A binder for this site on a bacterial GIY-YIG nuclease family protein faced a mixed chemical problem. An exposed strand offered backbone hydrogen bonds, aromatic and aliphatic side chains formed a greasy surface beside it, and charged residues lay on the neighboring helices.

Target sequence: MKYVYFLQSLTAPNQRYIGMTEDLEARLQTHNAGGSPHTSKYRPWKVVVHFCFHDDQRAIEFERYLKSGSGHAFAKKRLW

Starting nanobody: QVQLQESGGGLVQAGGSLRVSCAASGRTSSIAVMAWFRQAPGKEREFLAAMVDRDVMAYGDSVRGRFTISRDYAKNSVDLQLDGLRPEDTAVYYCAAFRTPFFSPFAEDVDYWGQGTQVTVSS

Backbone model:
Amino acid sequence: MKYVYFLQSLTAPNQRYIGMTEDLEARLQTHNAGGSPHTSKYRPWKVVVHFCFHDDQRAIEFERYLKSGSGHAFAKKRLW
Amino acid sequence: QVQLQESGGGLVQAGGSLRVSCAASGRTSSIAVMAWFRQAPGKEREFLAAMVDRDVMAYGDSVRGRFTISRDYAKNSVDLQLDGLRPEDTAVYYCAAFRTPFFSPFAEDVDYWGQGTQVTVSS
Repeated sequence: MKYVYFLQSLTAPNQRYIGMTEDLEARLQTHNAGGSPHTSKYRPWKVVVHFCFHDDQRAIEFERYLKSGSGHAFAKKRLW
Repeated sequence: QVQLQESGGGLVQAGGSLRVSCAASGRTSSIAVMAWFRQAPGKEREFLAAMVDRDVMAYGDSVRGRFTISRDYAKNSVDLQLDGLRPEDTAVYYCAAFRTPFFSPFAEDVDYWGQGTQVTVSS
């Protein structure tokens, strides 16, 4: 099971992050403990929505799309 | 015309489990995604989960890890398994459907609503 997740900062709500993990709770704790340089400045974070994939390759493709220009614009418009 | 019918609601004690089911009828070919929302007393409808694709599900923040969406092909229904229920989970649970091939967590974007099924969790 692979998760693609969407974070929103509780202190700066316009700050958003997209990640992928096999353990969502552990990864969120790492973000909020300052263990990731990409997210440490705007701690704490919440998971707004997450997607569960049984097929790891589909999760990888979805995250790659979301990190492209068109996928990111879609996510900002439709997901948070 | 599309009709959504929820079933499986009821009274359950805290810590218990319940399974709610949604069946669609009518022009079901116009439905691309089915989802579950809930509305607690005095609150707005809240996104819970969506069956985005055969093997892709999406979940909102408040039910992370406790609720599971699935399709039951034998019953031709979209089900929500509610585990670890708490009194604050007391709400009317609504089946929702979208005509587009992707869901929205916003209730104002839902195309079709069911009538709702009451879930009451006692302490």

All structures and outcomes here were predicted by a model, and none was checked by experiment. Residues are numbered sequentially along each chain, not by an antibody scheme.

In the starting design, the binder's CDR2 ran along the strand, with Met57 and Tyr59 making backbone hydrogen bonds to target Cys52 and His50. Binder Asp53 and Asp55 formed salt bridges with target Arg58. From CDR3, Phe102 rested against target Phe74, and Phe103 against target Phe51 and Leu79. Each candidate was made from, and compared with, the best design so far, called the baseline.

## Candidate 1: F102E and F103L

Together, F102E and F103L ranked far lower than the start. Both phenylalanines had covered hydrophobic target residues, and the model could not place the mutant reliably. Putting a charge near target Phe74 was a plausible cost, but the mutations were not separated.

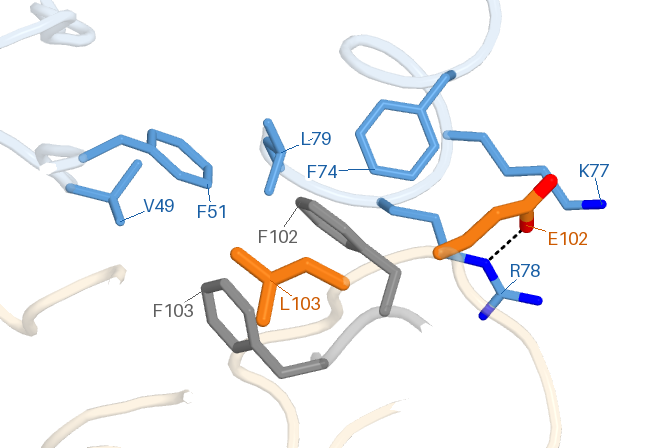
F102E and F103L are shown near target Phe51, Phe74 and Leu79, with old side chains gray, new ones orange and target residues blue. The close-ups each come from a single predicted structure, whose polar contacts are dashed; the text goes by what most predictions agree on, which may be fewer bonds.

## Candidate 2: F106H

F106H, in CDR3, came out ahead in the prediction and became the baseline. Phenylalanine had only grazed target Arg78, while histidine also brushed Leu79 and Trp80. A more polar ring may have suited this peripheral position, though such faint contacts explained little.

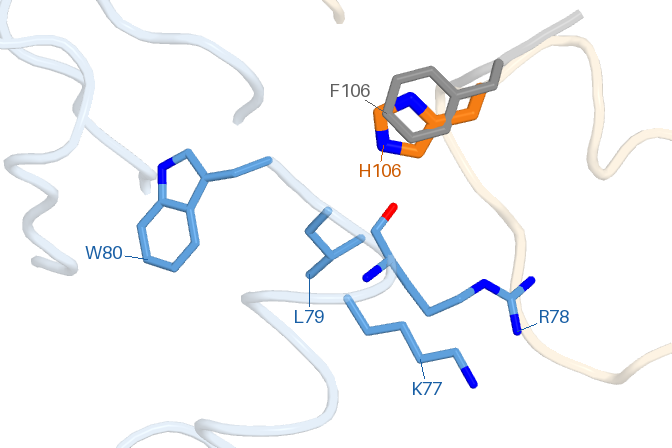
F106H is shown beside target Arg78, Leu79 and Trp80.

## Candidate 3: D53L and F103S

The calculation strongly disfavored D53L with F103S. The mutations removed an acid paired with target Arg58 and a ring lying against target Phe51, and no dependable binding arrangement emerged. Either loss could have been responsible.

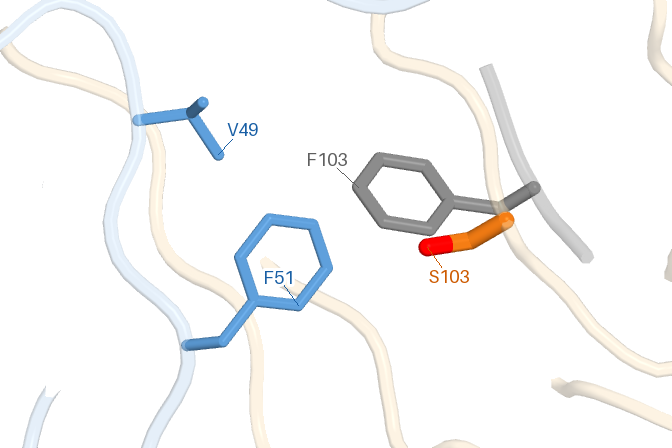
F103S is shown near target Val49 and Phe51.

## Candidate 4: D55L

With D55L, predicted binding was greatly reduced. The binder's aspartate had touched target His54 and paired with Arg58, whereas the mutant had no trustworthy placement. Leucine is roughly similar in shape but uncharged, which suggested that the charge mattered.

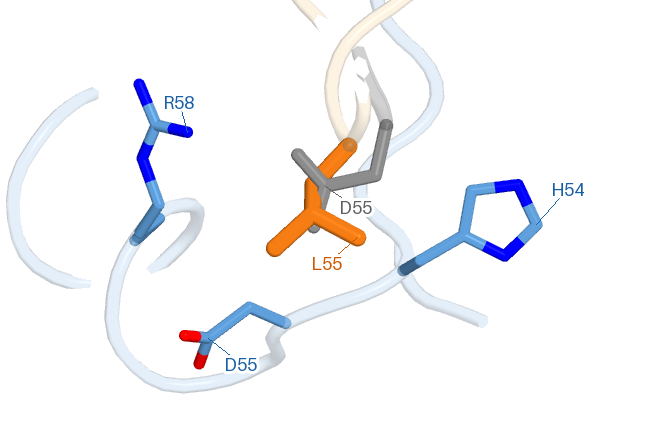
The binder's D55L is shown beside target His54 and Arg58.

## Candidate 5: D109S

D109S left predicted binding essentially unchanged, and the baseline was kept. This CDR3 aspartate had formed a salt bridge with target Arg78, while serine made no lasting contact. Salt bridges can contribute little when water solvates the separated charges well, as may have happened here.

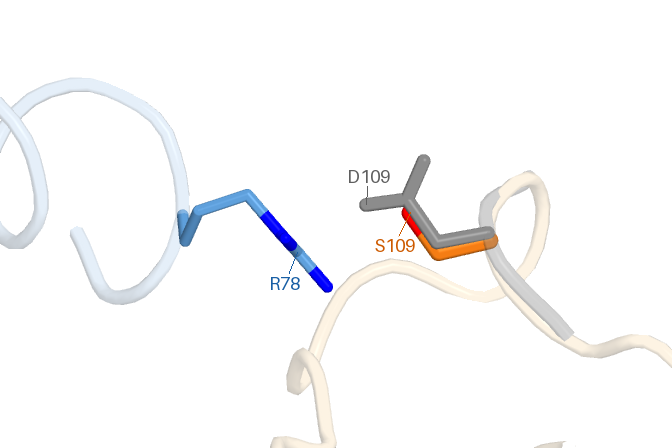
D109S is shown with target Arg78.

## Candidate 6: F103Q

F103Q ranked lower. Glutamine gave up the ring's contact with target Phe51 and only skimmed Arg78 and Leu79. The binder's neighboring Phe102 also lost contact with target Phe74, so a polar residue here seemed to unsettle the loop's hydrophobic packing.

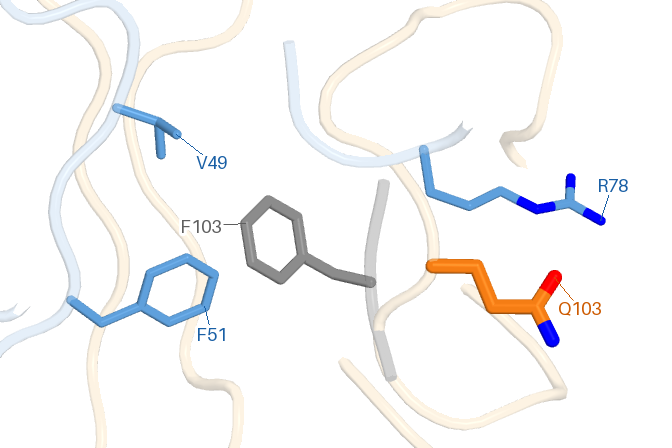
F103Q is shown among target Val49, Phe51 and Arg78.

## Candidate 7: F102Q and F103D

The pair F102Q and F103D came out far behind in the prediction. In the baseline, binder Phe102 lay against target Phe51, Phe74 and Leu79, with binder Phe103 also on Phe51. The mutant's position was uncertain, probably because an amide and an acid were poor partners for that nonpolar patch.

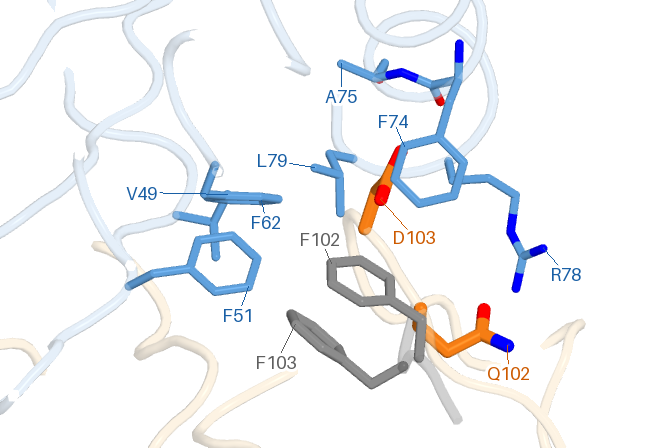
F102Q and F103D, laid onto the earlier design's pose, are shown near target Phe51, Phe74 and Leu79.

## Candidate 8: D55T

D55T was computed to be very unfavorable. Aspartate's contacts with target His54 and Arg58 gave way to a complex the model could not settle. Since polar threonine fared poorly, as leucine had, the likeliest requirement was the negative charge itself.

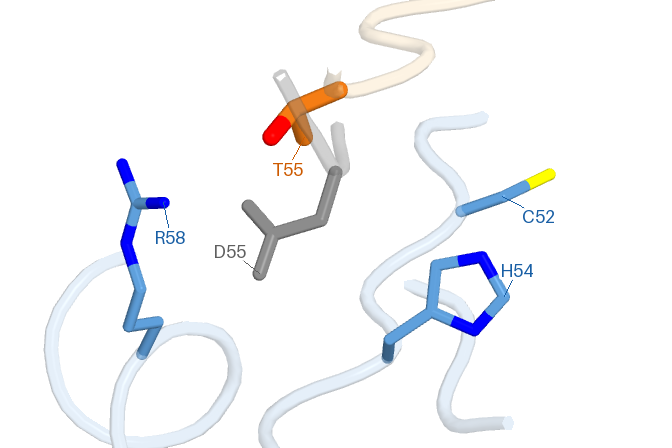
D55T, laid onto the earlier design's pose, is shown near target His54 and Arg58.

## Candidate 9: Y59N

Y59N reduced predicted binding. Asparagine kept the backbone hydrogen bond and packing with target His50, and even added a hydrogen bond to it, but lost tyrosine's contact with target Cys52. The new bond apparently did not repay the loss of the broad ring.

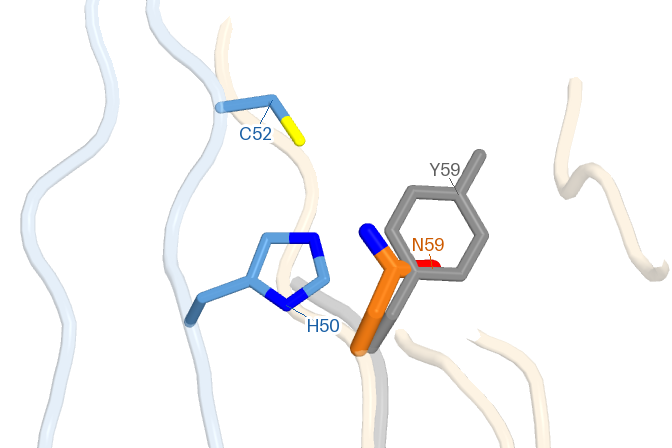
Y59N is shown against target His50 and Cys52.

## Candidate 10: F102V and H106L

Combining F102V with H106L gave a design that ranked far lower. No reliable complex was predicted. Valine may have been too short to span target Phe51, Phe74 and Leu79, although replacing histidine, lightly in touch with the target's last residues, could also have contributed.

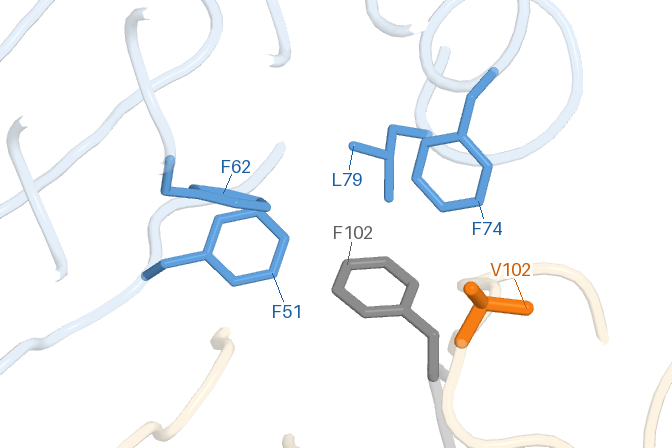
F102V is shown near target Phe51, Phe74 and Leu79.

## Candidate 11: Y59I and D109L

Y59I with D109L was disfavored by the calculation. Isoleucine held on to target His50 but lost Cys52, and leucine replaced the salt bridge to target Arg78 with a glancing contact. The earlier single mutations pointed toward binder position 59 as the cause, without proving it.

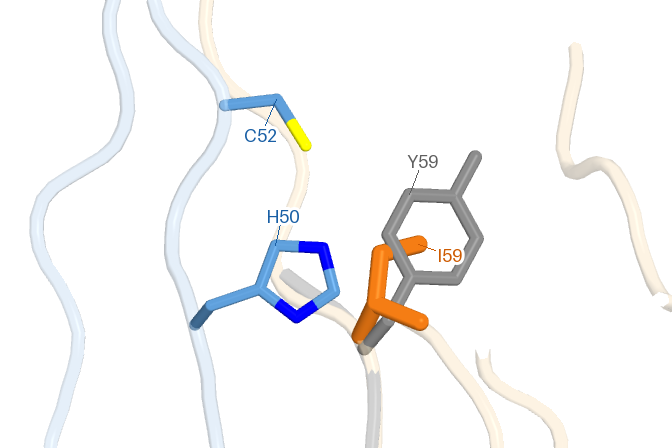
Y59I is shown beside target His50 and Cys52.

## Candidate 12: P105T

P105T greatly improved predicted binding and joined F106H in the baseline. This CDR3 proline had simply rested on target Leu79. Threonine kept that contact and hydrogen-bonded to the backbone of target Arg78 and Leu79. Nearby, binder Ser104 settled against target Arg78, and binder His106 bonded to the backbone of target Lys77.

Proline lacks both a backbone NH and a hydroxyl. By supplying them, threonine probably let the loop satisfy the carbonyls left exposed at the end of the target's helix.

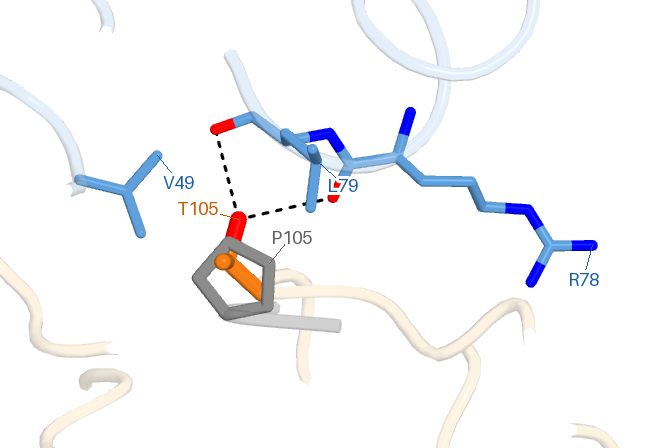
P105T is shown with target Val49, Arg78 and Leu79.

## Candidate 13: H106E

Against the new baseline, H106E ranked lower. Glutamate lost histidine's hydrogen bond to the backbone of target Lys77 and scarcely met Arg78, despite their opposite charges. A carboxylate cannot donate a hydrogen bond to a carbonyl, which may explain the result.

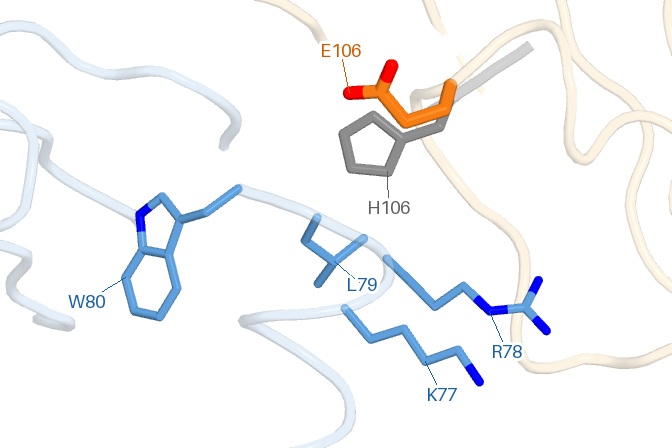
H106E is shown near target Lys77 and Arg78.

## Candidate 14: A58L and H106I

A58L and H106I together were computed to be highly unfavorable. In CDR2, leucine kept alanine's contact with target Phe51 and reached Val49, while isoleucine lost histidine's bond to target Lys77 and its packing on Arg78. Binder Asp55 and Met57 gained contacts with target His54. However, binder Val52 left target Phe51, and target Leu79 lost its packing with Phe103 and its hydrogen bond from Thr105. Crowding at the strand, the missing donor, or both could have been to blame.

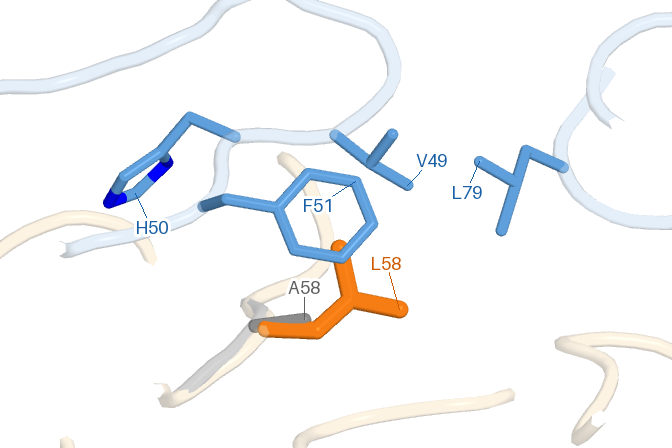
A58L is shown beside target Val49 and Phe51.

## Candidate 15: M57S and F103P

The calculation favored M57S with F103P, and both entered the baseline. Serine preserved the backbone bond to target Cys52, and proline stayed on target Phe51 while giving up Leu79. Binder Asp55 gained a backbone bond to target His54 and recovered its salt bridge with Arg58, which had lapsed in the preceding baseline. Binder Thr105 also reached target Val49. Proline may have stiffened CDR3 while remaining nonpolar, but neither mutation was tested alone.

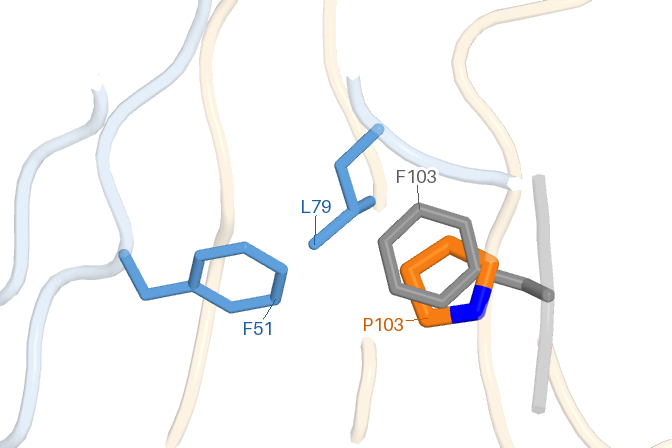
F103P is shown near target Phe51 and Leu79.

## Candidate 16: S57V

S57V ranked about level with the baseline and was not adopted. Valine kept the backbone bond to target Cys52 and added packing against it, suggesting that the main chain mattered more here than the side chain.

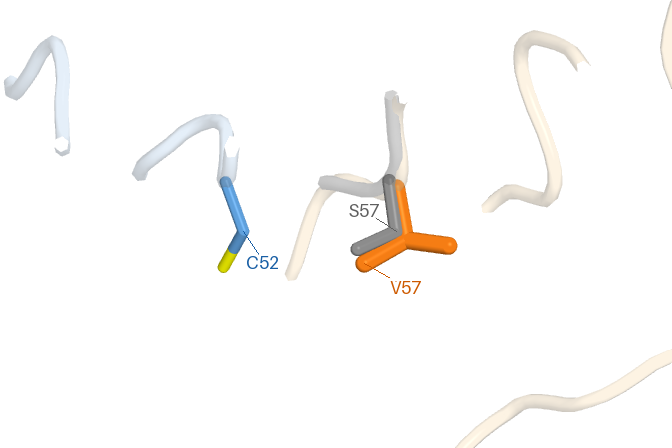
S57V is shown with target Cys52.

## The resulting design

The best design was candidate 15, carrying M57S, F103P, P105T and F106H. It ranked far higher than the start, and its interface was predicted with confidence.

Final sequence: QVQLQESGGGLVQAGGSLRVSCAASGRTSSIAVMAWFRQAPGKEREFLAAMVDRDVSAYGDSVRGRFTISRDYAKNSVDLQLDGLRPEDTAVYYCAAFRTPFPSTHAEDVDYWGQGTQVTVSS

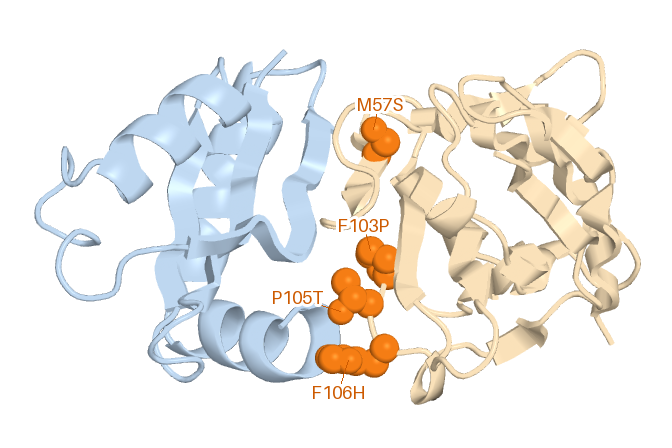
The final complex is shown with the target pale blue, the binder pale orange and side chains that differ from the start as orange spheres.

Along the target's strand, the predictions favored backbone pairing by CDR2, with tyrosine at binder position 59 covering target His50 and Cys52, and aspartate at binder position 55 facing target Arg58. Binder position 57 accepted serine or valine. Keeping binder Asp53 and a small Ala58 looked prudent, although each was changed only alongside another mutation.

In CDR3, the predictions favored phenylalanine at 102 and a nonpolar residue at 103 over target Phe74 and Phe51. They also favored hydrogen bond donors, threonine at 105 and histidine at 106, facing the target's backbone from Lys77 to Leu79. The salt bridge from binder Asp109 appeared dispensable. The changes to avoid in the binder, by these predictions, were polar side chains on the hydrophobic patch, an uncharged residue at 55, a smaller residue at 59 and an acid at 106.